# A nanobody against an Anaerotignum metallopeptidase

The starting design is a nanobody that meets its target mainly through CDR3, part of which lies alongside a target strand and pairs with it backbone to backbone. The target is a metallopeptidase family protein, or possibly one domain of it, from an unclassified Anaerotignum.

Target: MISMEEFEILADQVANEIPSVFYNGLNGGIRLKEEERLHPLSREKAPVYILGLYIKDEFLGCRIELYYGSFAKVCRNFVKERMIKEIRDVLRHEFQHHVEIMCGNIDLILEDEKELKKIEKRRRRNM

Starting nanobody: QVQLVESGGGLVQAGGSLRLSCAASGRILDTAVFGWFRQAPGKERDIVAAISWSSGSTYYADSVKGRFTISRDNAKNTVYLQMNSLKPEDTAVYYCNAEQLNLRTGILTTSWGQGTQVTVSS

Folding the sequences together gives this model.
Amino acid sequence: MISMEEFEILADQVANEIPSVFYNGLNGGIRLKEEERLHPLSREKAPVYILGLYIKDEFLGCRIELYYGSFAKVCRNFVKERMIKEIRDVLRHEFQHHVEIMCGNIDLILEDEKELKKIEKRRRRNM
Amino acid sequence: QVQLVESGGGLVQAGGSLRLSCAASGRILDTAVFGWFRQAPGKERDIVAAISWSSGSTYYADSVKGRFTISRDNAKNTVYLQMNSLKPEDTAVYYCNAEQLNLRTGILTTSWGQGTQVTVSS
């Protein structure tokens, strides 16, 4: 498993791939958290880890958070190239939330509902 | 969205007690986590305590364990912070916060109160 410091380097590289226009209105930027984050529907014997979140903060504005501890649980056996791809997929998903909020589009919201239903049915996915 | 209003701050002597209240209005989701944060002059806003709205599970910063108690009254949509054995170091503006993960959208929403001043004199 890569270290938090290596994760930060990789996440920064991926963030630089994203065109600057997508950062408009992302006041809190991308924040990297060392801790893991469990999904509210997690069970003690079947944890479901959240890798990233889009956050609307009433005071601080909008931000994206990535949880290194969750990556360490879900992606522990990933080689560097696969880890970069996973970080990219997560960041792009959270930026899709940001774009939809800025434009008022609900399509990504419906996709997250489908993913939630998959989690509820499977219970034991470690994503 | 949820709106938060704090009350109960004030001036108190060291060793004294205060009870802060955070009244919530609007829709409170089962995933909601309420927290108390504080910000002393020239310092960052730090977590003090947190409580899960549905389960009642709590968290406390080490600096307040054994002295502060967070609680909730689901019927009144109110979260409390009981602060005992107050020290001058507890002097800060105290903020109520709510984080709510919308399971349908996957978006986390965070709301803040206006803050209430707590001053502990020696």
């Amino acid at each position: 498993m890569i270290s938090m410091e290596e994760f930060e380097i990789l996440a920064d590289q991926v963030a630089n791939e994203i065109p600057s226009v997508f950062y408009n209105g992302l006041n809190g930027g991308i924040r990297l958290k060392e801790e893991e984050r469990l999904h509210p529907l997690s069970r003690e014997k079947a944890p479901v880890y959240i890798l990233g979140l889009y956050i609307k903060d009433e005071f601080l504005g909008c931000r994206i958070e990535l949880y290194y501890g969750s990556f360490a649980k879900v992606c522990r056996n990933f080689v560097k190239e696969r880890m970069i791809k996973e970080i990219r997929d997560v960041l792009r998903h959270e930026f899709q939330h940001h774009v939809e909020i800025m434009c008022g589009n609900i399509d990504l919201i419906l996709e997250d509902e489908k993913e939630l239903k998959k989690i509820e049915k499977r219970r034991r996915r470690n994503m | 969205q949820v709106q938060l209003v704090e009350s109960g701050g004030g001036l108190v002597q060291a060793g004294g007690s205060l009870r802060l209240s955070c009244a919530a209005s609007g829709r409170i989701l089962d995933t909601a986590v309420f927290g108390w944060f504080r910000q002393a002059p020239g310092k960052e806003r730090d977590i003090v305590a947190a409580i899960s709205w549905s389960s009642g599970s709590t968290y406390y910063a080490d600096s307040v364990k054994g002295r502060f108690t967070i609680s909730r009254d689901n019927a009144k949509n109110t979260v409390y912070l009981q602060m005992n054995s107050l020290k001058p170091e507890d002097t800060a503006v105290y903020y109520c916060n709510a984080e709510q993960l919308n399971l349908r959208t996957g978006i986390l929403t965070t709301s803040w109160g206006q803050g209430t001043q707590v001053t502990v004199s020696s």

Numbering runs sequentially along each chain and follows no antibody scheme. All structures and binding changes here are computed by a model, not measured.

The binder's Leu108 and Thr110 hydrogen-bond through their backbones to the target's Tyr54, Lys56 and Glu58, and framework Trp112 continues the contact at Asp57 and Glu58. The binder's Ile107 nestles among the target's Tyr54, Lys56, His97 and Ile101. Nearby, the binder's Glu99 forms a salt bridge with Arg37, while its Thr31, Leu101 and Leu103 rest on the target loop bearing Pro40 and Leu41.

Each variant is built on the running best and compared with it. Edits are always to the binder.

## The target loop from Arg37 to Leu41

What does Glu99Tyr do in CDR3? Computed binding goes down sharply. Glutamate pairs with the target's Arg37, whereas the tyrosine variant finds no reliable placement at all. Trading a complementary charge for a bulky neutral ring is the likely cause.

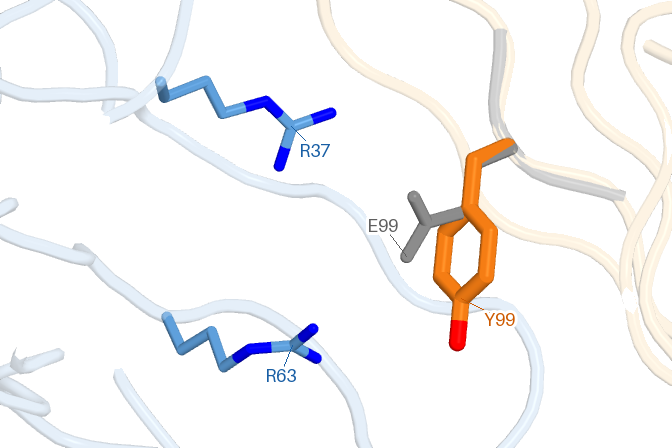
Glu99Tyr is laid onto the earlier design's pose near Arg37 and Arg63, with the old side chain gray, the new one orange and target residues blue. Dashes in these pictures mark polar contacts in a single prediction; a bond that most other predictions lack is treated as absent in the text.

How does Leu103Gln fare, further along CDR3? Predicted binding is improved, and this variant becomes the running best. Leucine lies against the target's Leu41 and Leu116, while glutamine only grazes His39 and Leu41. The new contacts appear elsewhere: the binder's Thr31 reaches Leu41, Leu101 meets His39, and Thr105 makes a backbone hydrogen bond with His97. Giving up one hydrophobic contact may let its neighbours settle more closely.

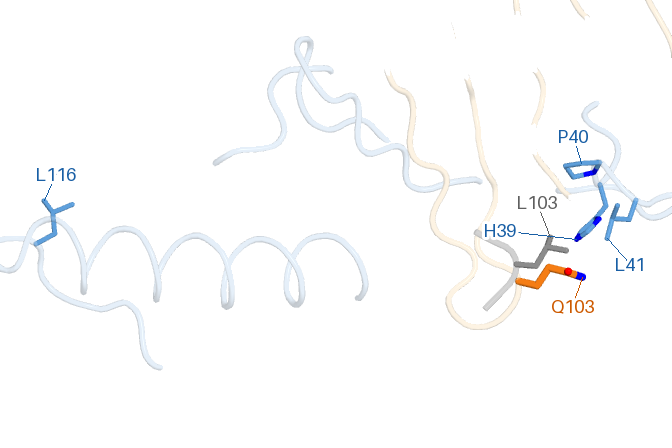
Leu103Gln is shown with the target's His39, Pro40, Leu41 and Leu116.

## The target strand and its flanks

What happens when Asp30Ser in CDR1 joins Gly106Lys and Thr110Val in CDR3? The modelled interface improves, and all three edits are carried forward. Positions 30 and 106 make only glancing contact before and after. Valine, similar to threonine in shape but nonpolar, gives up a hydrogen bond to the target's Asp57 yet still rests against it and keeps the backbone pairing. Framework Arg45 also gains contact with the target's Phe59. The benefit cannot be assigned to any one edit.

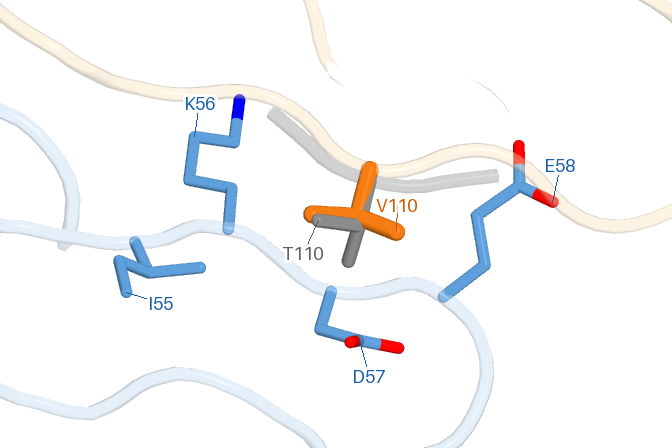
Thr110Val is shown beside the target's Ile55, Lys56, Asp57 and Glu58.

And Ser54Tyr in CDR2, together with Leu101Phe and Thr105Ser? The combination is expected to hurt and is set aside. Phenylalanine keeps leucine's contacts with the target's His39 and Pro40 and adds Leu53, and the binder's Gln103 settles against Leu41. However, Ser105 lacks the backbone hydrogen bond to His97, and the new CDR2 tyrosine has no lasting contact where serine brushed Leu41. The lost bond may matter, though the edits are not separated.

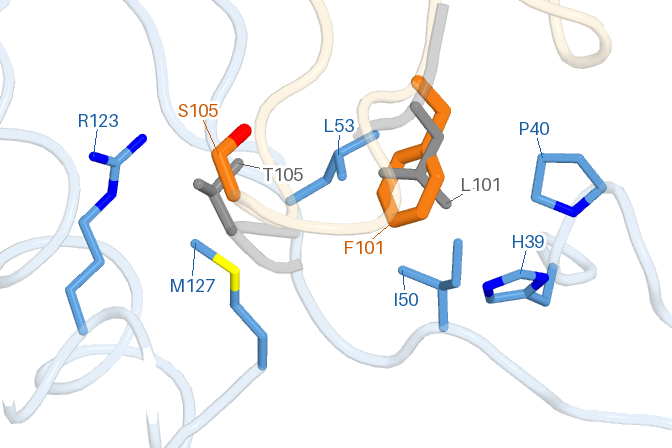
Leu101Phe and Thr105Ser are shown with target residues including His39, Pro40, Ile50 and Leu53.

What comes of Thr105Asn, Thr109Gln and Val110Arg, all in CDR3? Predicted binding is greatly reduced. Asn105 retains the backbone bond to the target's His97, and Gln109 leans on Lys56, which threonine only skimmed. Arg110 forms a salt bridge with Asp57, but also brings its positive charge close to the target's Arg37 and Arg63, and the binder's Leu108 loses its contact with Leu53. Repulsion plausibly outweighs the new bridge, although the other edits may contribute.

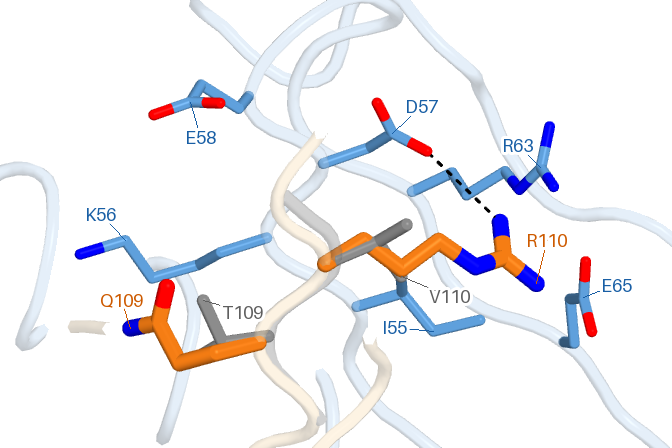
Val110Arg and Thr109Gln are shown with the target's Ile55 through Glu58, Arg63 and Glu65.

What about Thr105Leu on its own? The modelled interface deteriorates badly. The backbone hydrogen bond to the target's His97 survives, and the binder's Gln103 even gains contact with His39, so the contacts do not explain the loss. Threonine's small, branched, polar side chain may help shape CDR3.

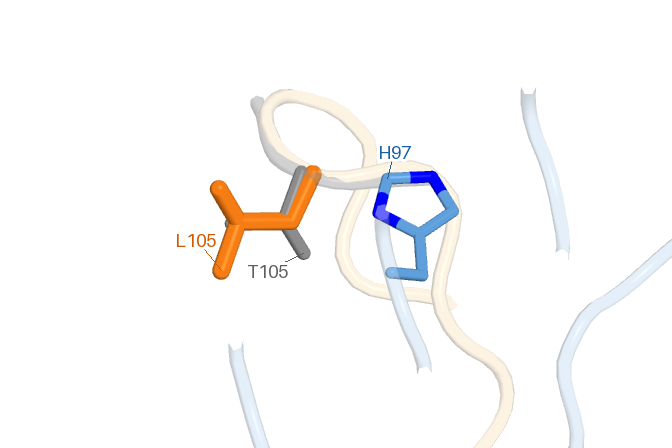
Thr105Leu is shown next to the target's His97.

How does the interface respond to Leu108Phe? Computed binding falls steeply. In the running best, this CDR3 leucine covers the target's Leu53 and Ile55 while its backbone pairs with Tyr54 and Lys56. With phenylalanine, the model cannot dock the binder convincingly. Both side chains are hydrophobic, which suggests that shape matters and that a rigid ring fits poorly here.

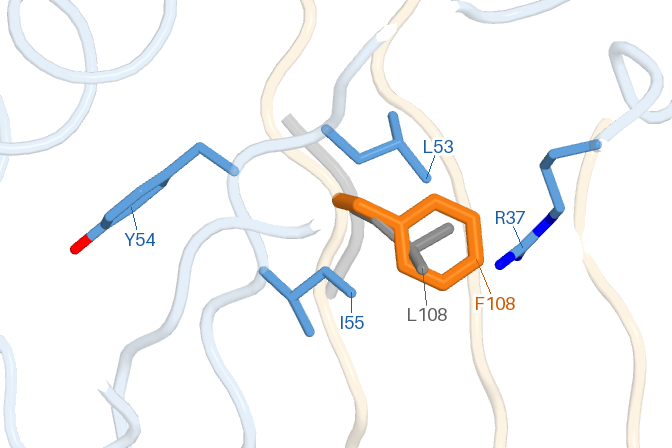
Leu108Phe is shown with the target's Arg37, Leu53, Tyr54 and Ile55.

## Around the target's Leu41 and Ile55

What does Ser30Met bring to CDR1? Predicted binding is essentially unchanged, and serine stays. Either residue only brushes the target's Leu41, as aspartate did at the start. The position appears too peripheral for a longer hydrophobic side chain to find much to bury.

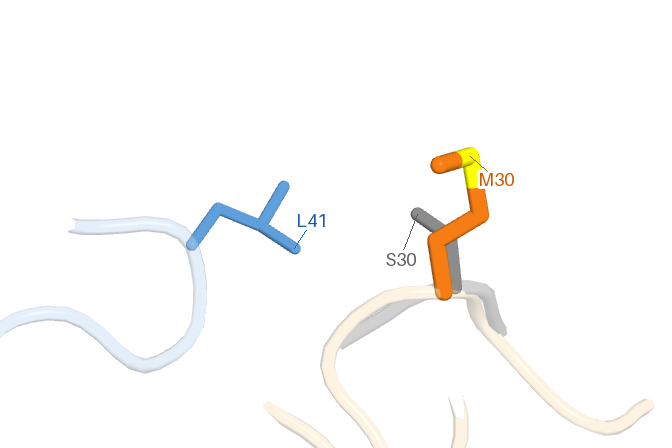
Ser30Met is shown near the target's Leu41.

What if Gln103Leu is paired with Val110Ile? Computed binding stays about level, so neither edit is kept from this variant. Leu103 makes fuller contact than glutamine, resting on the target's Pro40, Leu41 and Leu116, and Ile110 adds Ile55 to valine's contacts. Meanwhile the binder's Thr31 lets go of Leu41 and Leu101 of His39, reversing gains that came with glutamine. A cost at 103 may be cancelling a benefit at 110.

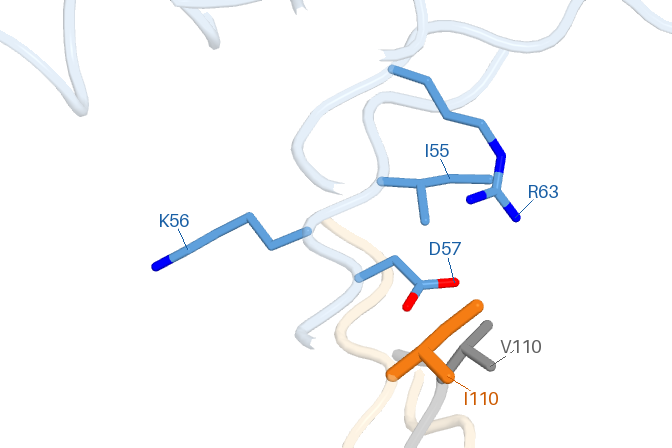
Val110Ile is shown with the target's Ile55, Lys56, Asp57 and Arg63.

## Between the target's His97 and Glu58

Where do Ile107Leu and Ser111Asp lead in CDR3? They are expected to hurt severely. Ile107 normally fits between the target's strand residues Tyr54 and Lys56 and its helix residues His97 and Ile101, while Ser111 lightly touches Glu58. The variant has no dependable bound arrangement. Leucine's different branching could spoil the fit, aspartate could repel Glu58, or both could be at work.

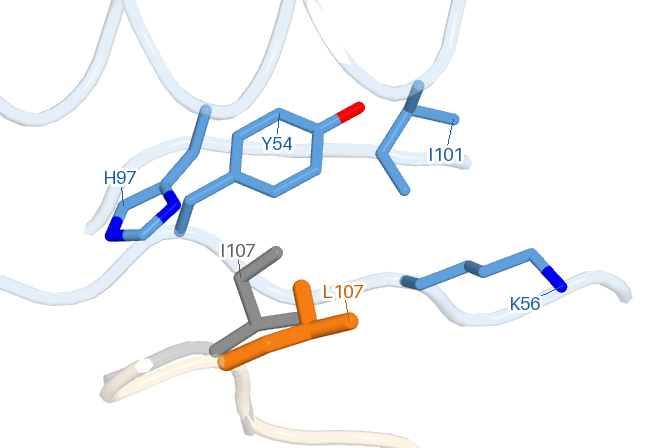
Ile107Leu is shown among the target's Tyr54, Lys56, His97 and Ile101.

What is the effect of Ile107Tyr, Val110Gly and Ser111Leu together? Computed binding goes down a long way. The model settles on no trustworthy complex, so new contacts cannot be read. Tyrosine may crowd the space isoleucine fills beside the target's His97, glycine removes the side chain resting on Asp57 and may loosen the paired backbone, and leucine puts a nonpolar group by Glu58. Their shares are unknown.

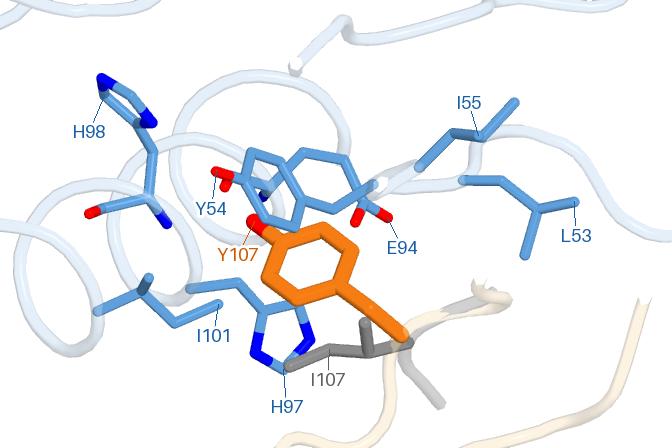
Ile107Tyr is laid onto the earlier design's pose among target residues including Tyr54, Glu94, His97, His98 and Ile101.

How do Lys106Gly and Val110Ile work out as a pair? Predicted binding is improved, making this the running best. Glycine, like lysine, only skims the target's Leu53, Tyr54 and His97. Isoleucine preserves the backbone pairing and the contact with Asp57, and its extra carbon reaches hydrophobic Ile55. The binder's Ser111 also gains a hydrogen bond to Glu58. Better packing at 110 is an appealing explanation, but glycine's flexibility could help too.

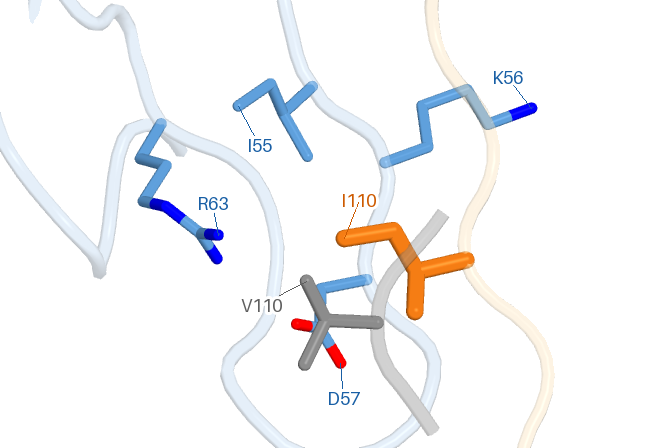
Val110Ile is shown against the target's Ile55, Lys56, Asp57 and Arg63.

What follows from Ile107Thr with Leu108Phe? The modelled interface deteriorates drastically. No credible placement remains to show what becomes of the packing around the target's Tyr54 and Ile55. Phenylalanine at 108 had the same effect alone, so this variant says little about threonine, which keeps isoleucine's branching but offers less hydrophobic surface.

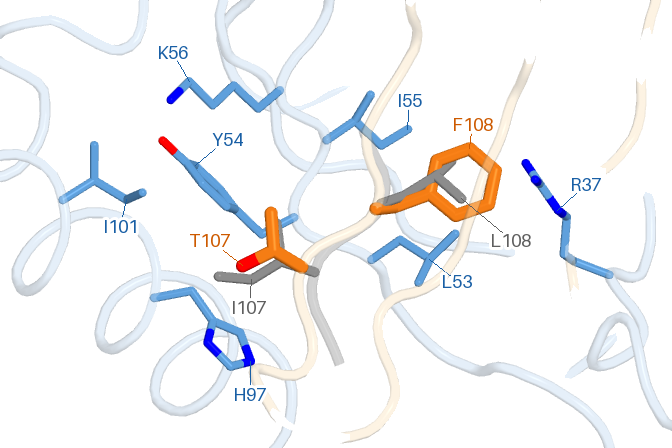
Leu108Phe and Ile107Thr are shown with the target's Arg37, Leu53 through Lys56, His97 and Ile101.

And the single edit Ile110Tyr? Predicted binding is much reduced. Tyrosine still lies against the target's Ile55 and Asp57 and keeps the backbone bonds to Lys56 and Glu58, but the binder's Ser111 loses its hydrogen bond to Glu58. That seems too small a change to account for the whole drop. The ring may simply sit less comfortably than a compact, branched side chain.

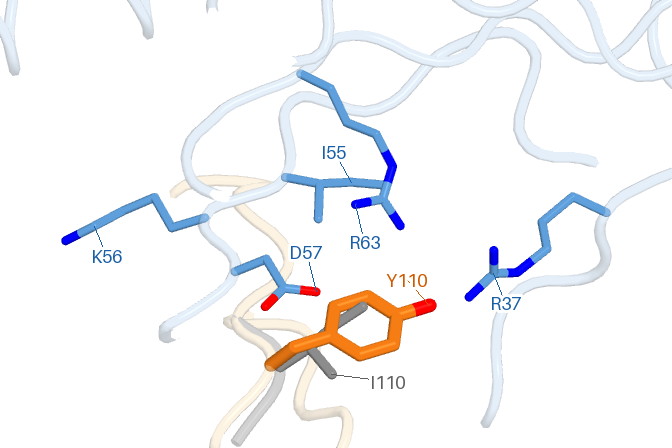
Ile110Tyr is shown with the target's Arg37, Ile55, Lys56, Asp57 and Arg63.

## From the target's Pro40 to Leu53

What do Leu101Trp, Thr105His and Leu108Ile do to CDR3? Computed binding plunges. The original residues engage the target's His39 and Pro40, His97, and Leu53 and Ile55, respectively, whereas the variant's placement is too uncertain to interpret. Added bulk at 101 and 105 or altered branching at 108 could each be responsible.

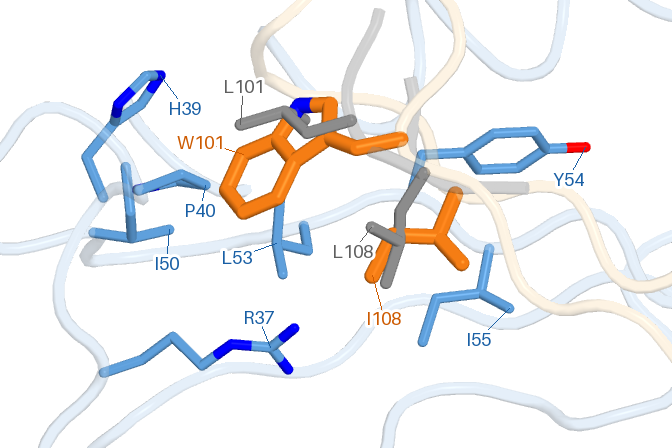
Leu108Ile and Leu101Trp are shown with target residues including His39, Pro40, Leu53 and Ile55.

What happens with Thr105Trp and Leu108Ala? The pair is expected to hurt a great deal. The binder shifts on the target, though the backbone bonds at both positions persist and Gly106 gains one to the target's Tyr54. Alanine still touches Leu53 but no longer reaches Ile55, and the binder's Ile107 slips off Lys56. Backbone pairing apparently cannot make up for thinner side-chain packing, although tryptophan may carry a cost of its own.

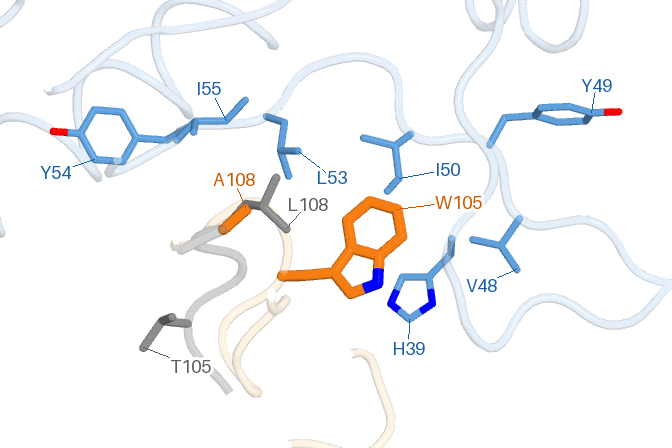
Leu108Ala and Thr105Trp are shown with target residues including His39, Ile50, Leu53, Tyr54 and Ile55.

How does Leu101Asn compare with the running best? Predicted binding is sharply reduced. Asparagine keeps contact with the target's Pro40 but loses His39, and the binder's Thr31 comes away from Leu41. A new contact between framework Trp112 and the target's Glu58 does not compensate. A shorter, polar side chain probably covers this loop less well than leucine.

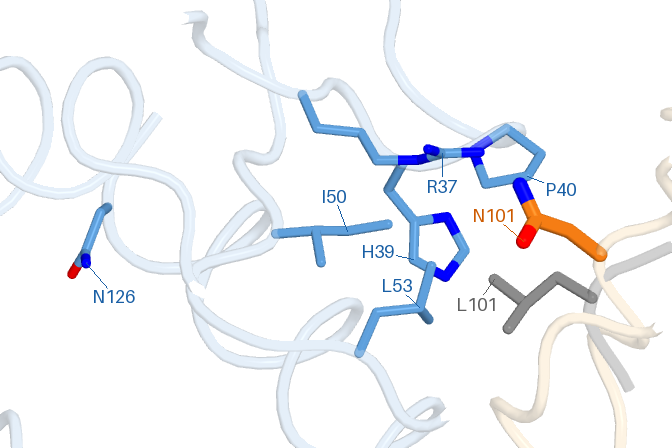
Leu101Asn is shown with target residues including Arg37, His39, Pro40, Ile50 and Leu53.

What is the result of Ile107Leu with Leu108Asn? The modelled interface deteriorates heavily, and the running best stays as it is. The model finds no convincing way to seat this variant. It reshapes the side chain facing the target's His97 and Ile101 and puts a polar amide where leucine covered Leu53 and Ile55. Either could weaken the hydrophobic fit around the strand.

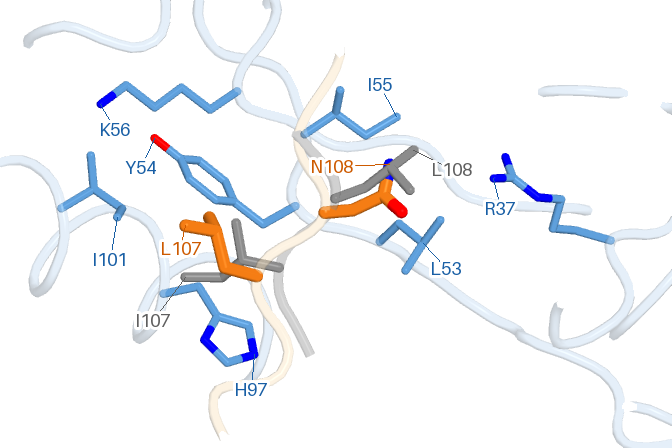
Leu108Asn and Ile107Leu are shown with the target's Arg37, Leu53 through Lys56, His97 and Ile101.

## What the target wants from a binder

The best design overall carries Asp30Ser, Leu103Gln and Thr110Ile, with position 106 back at glycine. Its predicted binding is far better than that of the starting design, and its interface is modelled with confidence.

Final nanobody: QVQLVESGGGLVQAGGSLRLSCAASGRILSTAVFGWFRQAPGKERDIVAAISWSSGSTYYADSVKGRFTISRDNAKNTVYLQMNSLKPEDTAVYYCNAEQLNQRTGILTISWGQGTQVTVSS

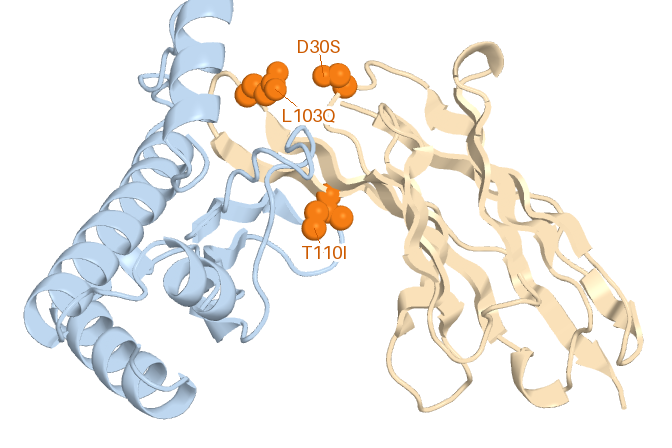
The whole final complex is shown with the target pale blue, the binder pale orange and the side chains that differ from the start as orange spheres.

The predictions favor a CDR3 that pairs its backbone with the target from Tyr54 to Glu58 and backs that pairing with well-fitted aliphatic side chains. The binder's Leu108 covers Leu53 and Ile55, a branched residue such as Ile110 reaches Ile55 and Asp57, and Ile107 fits between strand and helix. Every variant altering 107 fares far worse, though none changes it alone. The binder's Ser111, Trp112 and Arg45 extend the interface across the target's Asp57 to Phe59.

Around this core, the predictions favor the binder's acidic Glu99 opposite Arg37, hydrophobic Leu101 on His39 and Pro40, and small Thr105 beside His97. At 103 they lean toward glutamine over leucine, despite its lighter contact, while position 30 accepts serine or methionine equally.

They argue against aromatic rings at 99, 108 and 110, leucine at 105 and asparagine at 101. More tentatively, they discourage a small or polar side chain at 108, and a positive charge at 110, where the target's Arg37 and Arg63 lie close by.